Student: The target is a head-tail connector protein from the Brucella/Ochrobactrum group, and the sequence may be one domain of it.
Target sequence: MLAPVRLSISAIMPVTLADAKAHVGAVGFTDDDPQLEGFIKAAVGSLERTLTTALVDQSWRQDLGCWSTITILRPGPVIDVSSVKYVDESGEVRTLPASSYGLFADVSGYYLQIFNRDLPRLADRPDAISVIYSCGFDADTFPPELKTAILLHVGLLFSFRGDPQVPRIEDNSAYQALIWPYRKPKV
Starting binder sequence: SHYYRDELQRLMERMLDRFRGNPEGRRELEEMFEQFLQAAFNEAEYAALLDFLEDNQDYFYDRFQ

A model of the two together, with the target as the first chain:
Amino acid sequence: MLAPVRLSISAIMPVTLADAKAHVGAVGFTDDDPQLEGFIKAAVGSLERTLTTALVDQSWRQDLGCWSTITILRPGPVIDVSSVKYVDESGEVRTLPASSYGLFADVSGYYLQIFNRDLPRLADRPDAISVIYSCGFDADTFPPELKTAILLHVGLLFSFRGDPQVPRIEDNSAYQALIWPYRKPKV
Amino acid sequence: SHYYRDELQRLMERMLDRFRGNPEGRRELEEMFEQFLQAAFNEAEYAALLDFLEDNQDYFYDRFQ
């Protein structure tokens, strides 16, 4: 199984520029807007890595060399599976019917399950199967405490802008408390 | 109208009172709560923090004992 590849990511952030400006006291002032937008992107990206979680709407591809009944999909939360494509023995790209598979979640995460037991033969290559899926939170379901954590990080970056020695947000106990329920257990 | 801010502050005070035998833990928790209040700006954000604290009280008690 090859490493999953991110295909796209939305430019829409879970924290708005207006929220960041209210937090840092820059309402009615526009000189720092491009820098604040950069800080939002940096704080969100950092939190995605810390939680191994898609916080922004994004599309991914998982390649496989052979059929598997169960395929783990990362990062979560997985919204849907857009397609399952494969390269047949003749080298033609085909699409597996959507009725042949489903998206499920258990306590360990999200997975694709293929229901059909009589699956097409594949070309002999490590990327013979491609699963395309979308990840992220809906705007209405984005955890509010994670917005607060992102704003704390933006405030730190803003306070230390131009300073080569920026404190690590990971050392902030309020930040750690806000993100704690979303940290994944070590496997 | 500041209903959720008041409810949040009352919960924070109740949580801090549980640490009256641990002045250093109380001080650390109080500083953390001040950061939460600085990050929140409106009633919807105060309501979200209130829900968060209500749902996760054991984390705070275990951390700051």

Tutor: All structures and binding outcomes discussed here are computed by a structure prediction model; no assay has measured any of them.

Student: Take M to V at position 32, in the binder's helix 2, with N to H at position 56, in helix 3. Describe the predicted binding consequence.

Tutor: None. The template stays as it was. M32 touches the target's S173, A174 and A177; V32 keeps S173 and A177. N56 makes only slight contact with W180 and P181, and H56 is just as marginal, near E145 and P181. The binder also shifts: F41 gains T148 and L152 but leaves A22, E45 gains a hydrogen bond to H23, and Q35 loses one to N172. Perhaps these gains and losses cancel.

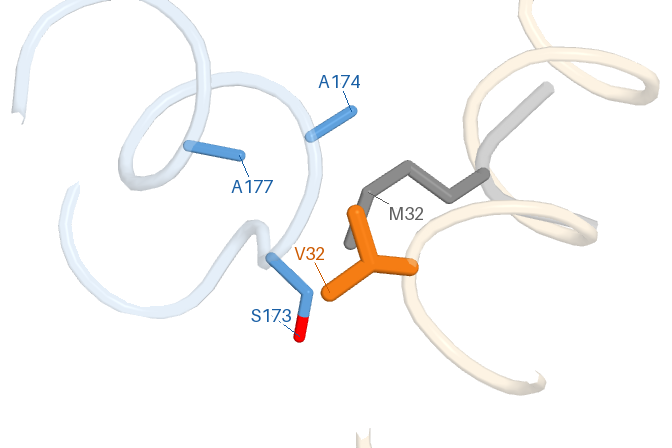
M to V at position 32, with the old side chain gray, the new one orange and target residues S173, A174 and A177 blue. The close-ups each come from a single predicted structure, whose polar contacts are dashed; the description keeps to bonds found in a majority of the models.

Student: Now M to V at position 32 again, this time with F to I at position 36, also in helix 2. Does the pair weaken the predicted interaction?

Tutor: No, the interaction is predicted to tighten, and by a large margin. Both substitutions enter the template. V32 sits against S173 and A174. F36 covers A174 and L178, while I36 keeps only L178, and F41 in the loop newly reaches L151. A smaller nonpolar side chain may simply fit better beside L178. V32 did little alongside H56, which points towards I36, but neither change is tested alone.

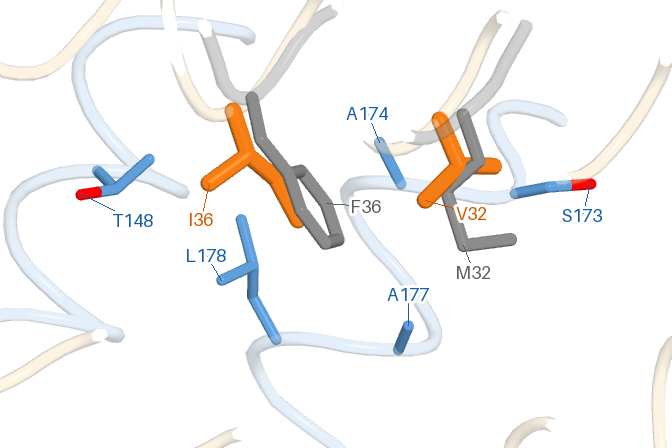
M to V at position 32 and F to I at position 36, with target residues T148, S173, A174, A177 and L178.

Student: What do Q to S at position 38, at the end of helix 2, and F to G at position 41, in the loop, do to predicted affinity?

Tutor: They raise it, a plain gain, and both are carried forward. Q38 only grazes H23, whereas S38 makes a hydrogen bond to H23 through its backbone. F41 rests on A22, H23 and L151; G41 has no side chain and makes no lasting contact. Losing that much nonpolar contact would normally look costly, so the contacts don't really explain the gain.

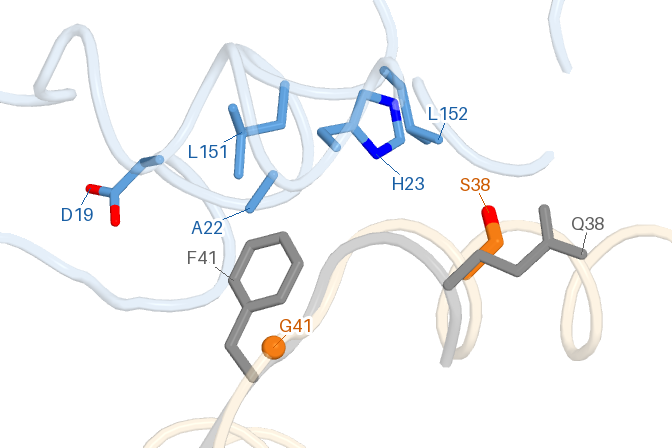
F to G at position 41 and Q to S at position 38, with target residues D19, A22, H23, L151 and L152.

Student: Next, L to I at position 49 and N to K at position 56, both in helix 3. The predicted consequence?

Tutor: Decline, and a large one, so the template keeps L49 and N56. Yet I49 still touches E145, as L49 does, and K56 makes fuller contact with W180 and P181 than N56 does. Nothing in these contacts accounts for the drop, and the pair leaves open which substitution is responsible.

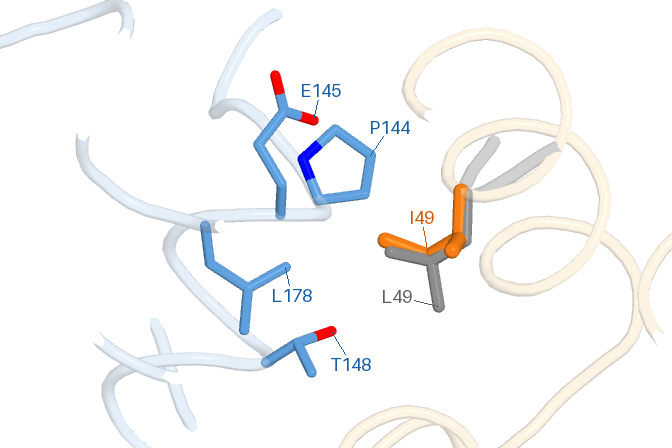
L to I at position 49, with target residues P144, E145, T148 and L178.

Student: Try A to V at position 39, in the loop after helix 2, with N to H at position 56. Is the interaction predicted to weaken?

Tutor: No, it is essentially unaffected, and the template doesn't change. A39 touches only L152, while the larger V39 also reaches T148 and L151. H56 sits against P181. Against that, S38 loses its backbone hydrogen bond to H23, which may offset the added nonpolar contact.

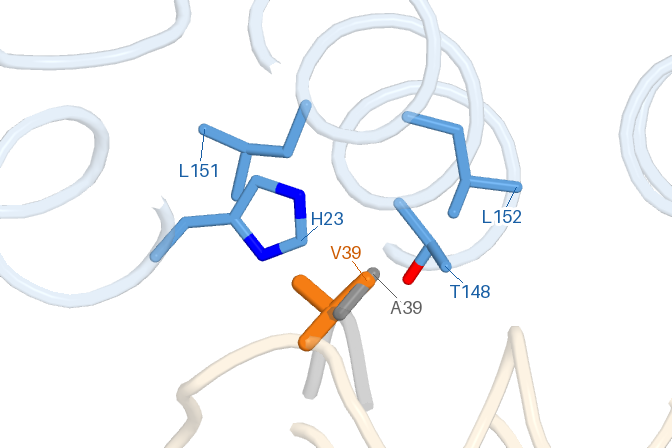
A to V at position 39, with target residues H23, T148, L151 and L152.

Student: What happens to predicted affinity with I to L at position 36 and F to L at position 52, in helix 3?

Tutor: It falls sharply, and the template keeps I36 and F52. L36 actually gains A174 while holding L178. F52 spans E145, L178 and P181, and L52 gives up E145. Leucine lacks phenylalanine's flat aromatic ring, which may matter here, though the two substitutions can't be separated.

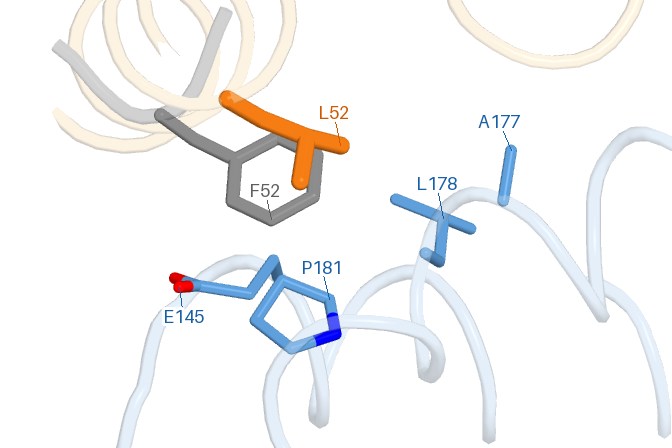
F to L at position 52, with target residues E145, A177, L178 and P181.

Student: Consider Y to V at position 59 and F to H at position 60, neighbours in helix 3. A verdict on the predicted consequence?

Tutor: Decline, again large. The template stays put. Y59 lies against A177 and W180, and V59 keeps only W180. H60 still touches A177, as F60 does. Valine is smaller and not aromatic, so it probably covers W180 less well, but histidine's greater polarity could also contribute.

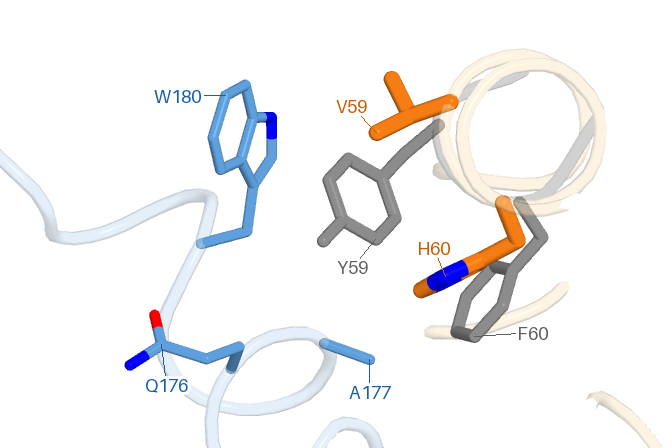
Y to V at position 59 and F to H at position 60, with target residues Q176, A177 and W180.

Student: Does putting N at both 32 and 35 in helix 2, so V to N and Q to N, weaken the predicted interaction?

Tutor: Yes, severely; the model no longer places the binder with any confidence, and the template is unchanged. V32 gives nonpolar contact with S173 and A174, while Q35 hydrogen-bonds to N172 and touches A174. N32 is polar where V32 is not, and N35 is shorter than Q35. Either could plausibly hurt.

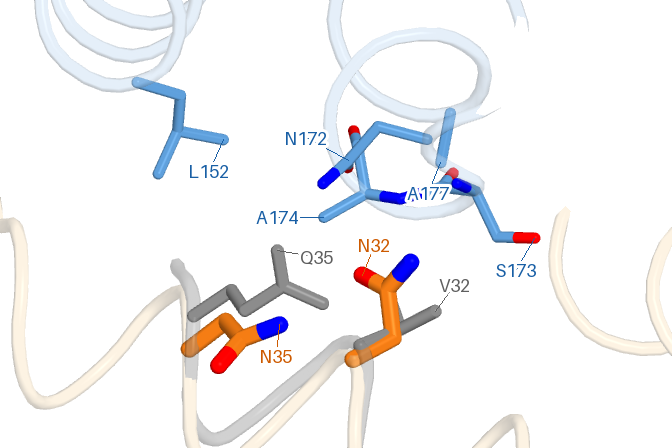
Q to N at position 35 and V to N at position 32, laid onto the earlier design's pose, with target residues L152, N172, S173, A174 and A177.

Student: And L to Y at position 49 with F to R at position 52? What do they do to predicted affinity?

Tutor: They lower it greatly, and again no trustworthy placement emerges. The template retains L49, which touches E145, and F52, which covers E145, L178 and P181. Arginine brings a positive charge to a spot where phenylalanine meets nonpolar L178 and P181, a likely problem, though Y49 may share the blame.

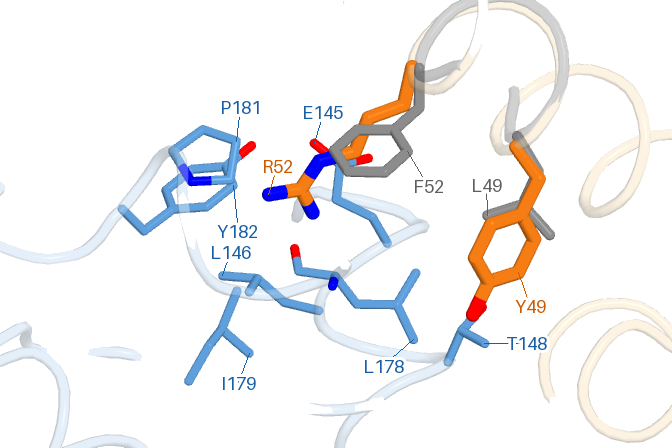
F to R at position 52 and L to Y at position 49, laid onto the earlier design's pose, with target residues E145, L146, T148, L178, I179, P181 and Y182.

Student: Describe, the predicted consequence of I to S at position 36 with E to Q at position 45, near the start of helix 3.

Tutor: Decline. It is large, the binder's position becomes uncertain, and the template holds. I36 sits on L178, and E45 forms a salt bridge with K147. Serine is small and polar, and glutamine has no charge to pair with lysine, so each substitution plausibly removes something useful.

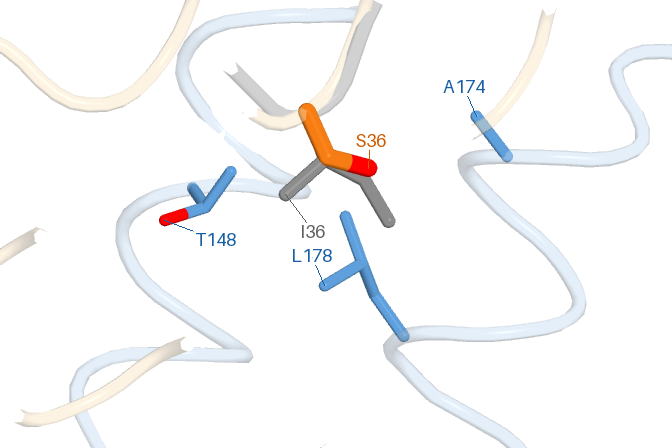
I to S at position 36, laid onto the earlier design's pose, with target residues T148, A174 and L178.

Student: Does I to W at position 36, together with A to D at position 39, weaken the predicted interaction?

Tutor: Yes, strongly, and the model can't settle on where the binder sits. The template keeps I36 on L178 and A39 on L152. Tryptophan is much bulkier than isoleucine, and aspartate sets a negative charge beside a nonpolar leucine. Both look unsuitable, but they aren't tested apart.

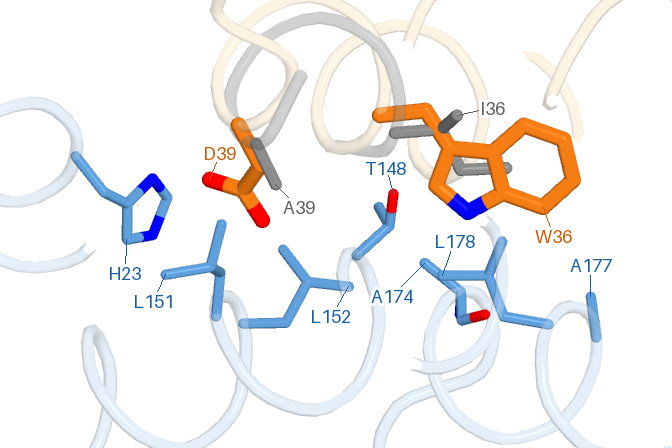
A to D at position 39 and I to W at position 36, laid onto the earlier design's pose, with target residues H23, T148, L151, L152, A174, A177 and L178.

Student: Return to A to V at position 39, now with A to P at position 40, the next loop residue. What happens to predicted affinity?

Tutor: It rises, a plain improvement, and both substitutions join the template. V39 again touches T148, L151 and L152 instead of L152 alone. A40 has no steady contact, but P40 meets A22 and H23. E45 also gains P144, while S38's backbone hydrogen bond to H23 disappears. The added nonpolar contact probably helps. V39 made no difference alongside H56, so P40 may matter, though H56 could have hidden a benefit.

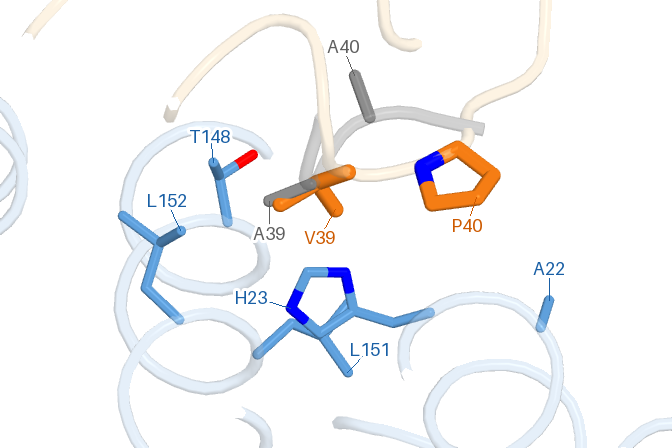
A to V at position 39 and A to P at position 40, with target residues A22, H23, T148, L151 and L152.

Student: Now V to I at position 39 and A to P at position 48, in helix 3. One word?

Tutor: Decline, by a large predicted margin, so V39 and A48 remain in the template. I39 keeps all of V39's contacts and adds H23, and P48 still touches P144 as A48 does. However, P40 loses both A22 and H23. Proline generally suits the inside of a helix poorly, so P48 is a reasonable suspect, not a proven one.

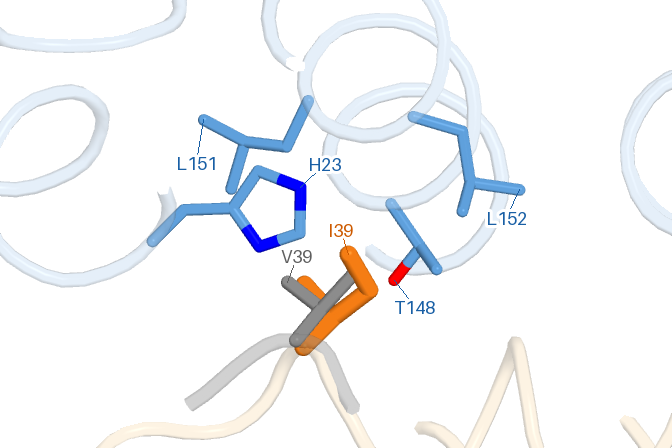
V to I at position 39, with target residues H23, T148, L151 and L152.

Student: Does E to F at position 45 with F to R at position 52 weaken the predicted interaction?

Tutor: Yes, greatly, and the template stands. F45 still touches P144 and K147 but can't form E45's salt bridge with K147. R52 gains a salt bridge with E145 and a hydrogen bond to Y182, yet leaves L178 and P181. The new polar bonds apparently don't repay what the pair loses.

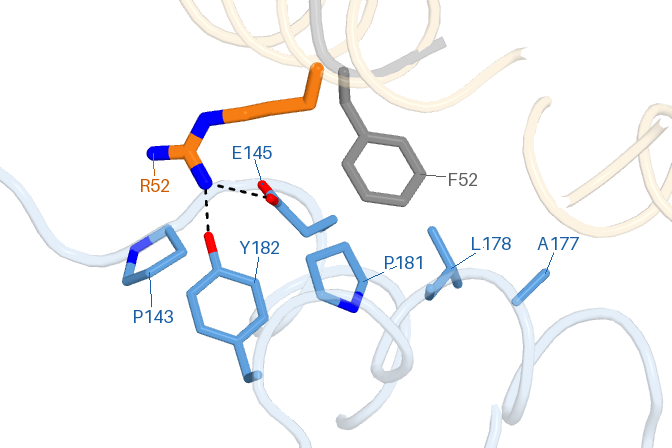
F to R at position 52, with target residues P143, E145, A177, L178, P181 and Y182.

Student: What do F to A at position 52 and N to Y at position 56 do to predicted affinity?

Tutor: They lower it by a large margin, leaving the template intact. A52 only grazes E145 and loses L178 and P181. Y56 moves from N56's contact, W180, to P181, and E45 loses P144. Alanine is probably too small to fill phenylalanine's place, though Y56 may add to the damage.

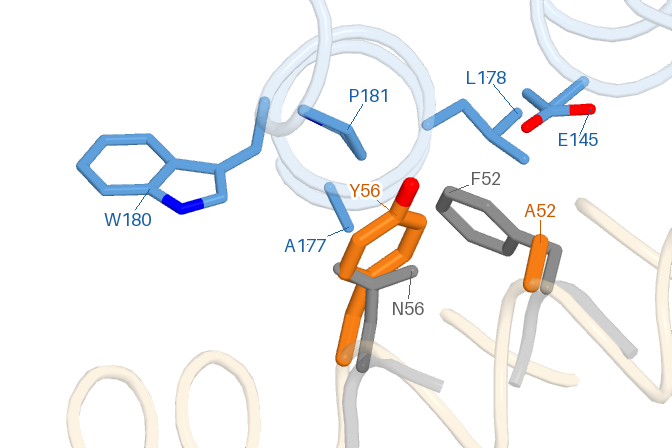
F to A at position 52 and N to Y at position 56, with target residues E145, A177, L178, W180 and P181.

Student: Which design is best overall?

Tutor: The template carrying V32, I36, S38, V39, P40 and G41, predicted to bind far better than the starting design.
Best binder sequence: SHYYRDELQRLMERMLDRFRGNPEGRRELEEVFEQILSVPGNEAEYAALLDFLEDNQDYFYDRFQ

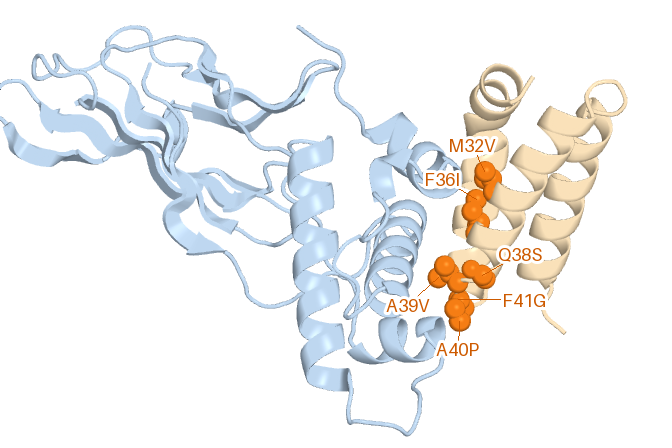
The whole complex, target pale blue and binder pale orange, with side chains that differ from the start as orange spheres.

Student: So what does this target want from a binder?

Tutor: The predictions favor a mostly nonpolar face on helices 2 and 3, joined by a close-fitting loop. In helix 2, they favor valine at 32 against S173 and A174, and isoleucine at 36 against L178; serine or tryptophan at 36 accompanies a collapse. Q35 is worth keeping for N172. In the loop, valine at 39 and proline at 40 suit the surface formed by A22, H23, T148, L151 and L152, while position 41 needs no side chain.

In helix 3, F52 looks central: leucine, alanine and arginine all coincide with large predicted losses, though always beside another substitution. Aromatic residues at 59 and 60 also seem worth keeping near A177 and W180, as does a negative charge at 45 for K147. L49 and A48 are best left alone. At 56, histidine is tolerated in two pairs, but lysine and tyrosine appear only in failing ones.

Avoid placing charged or polar side chains against the nonpolar patches, and don't judge a substitution by contact count alone: G41 comes with a gain despite losing contacts, and K56 with a loss despite adding them.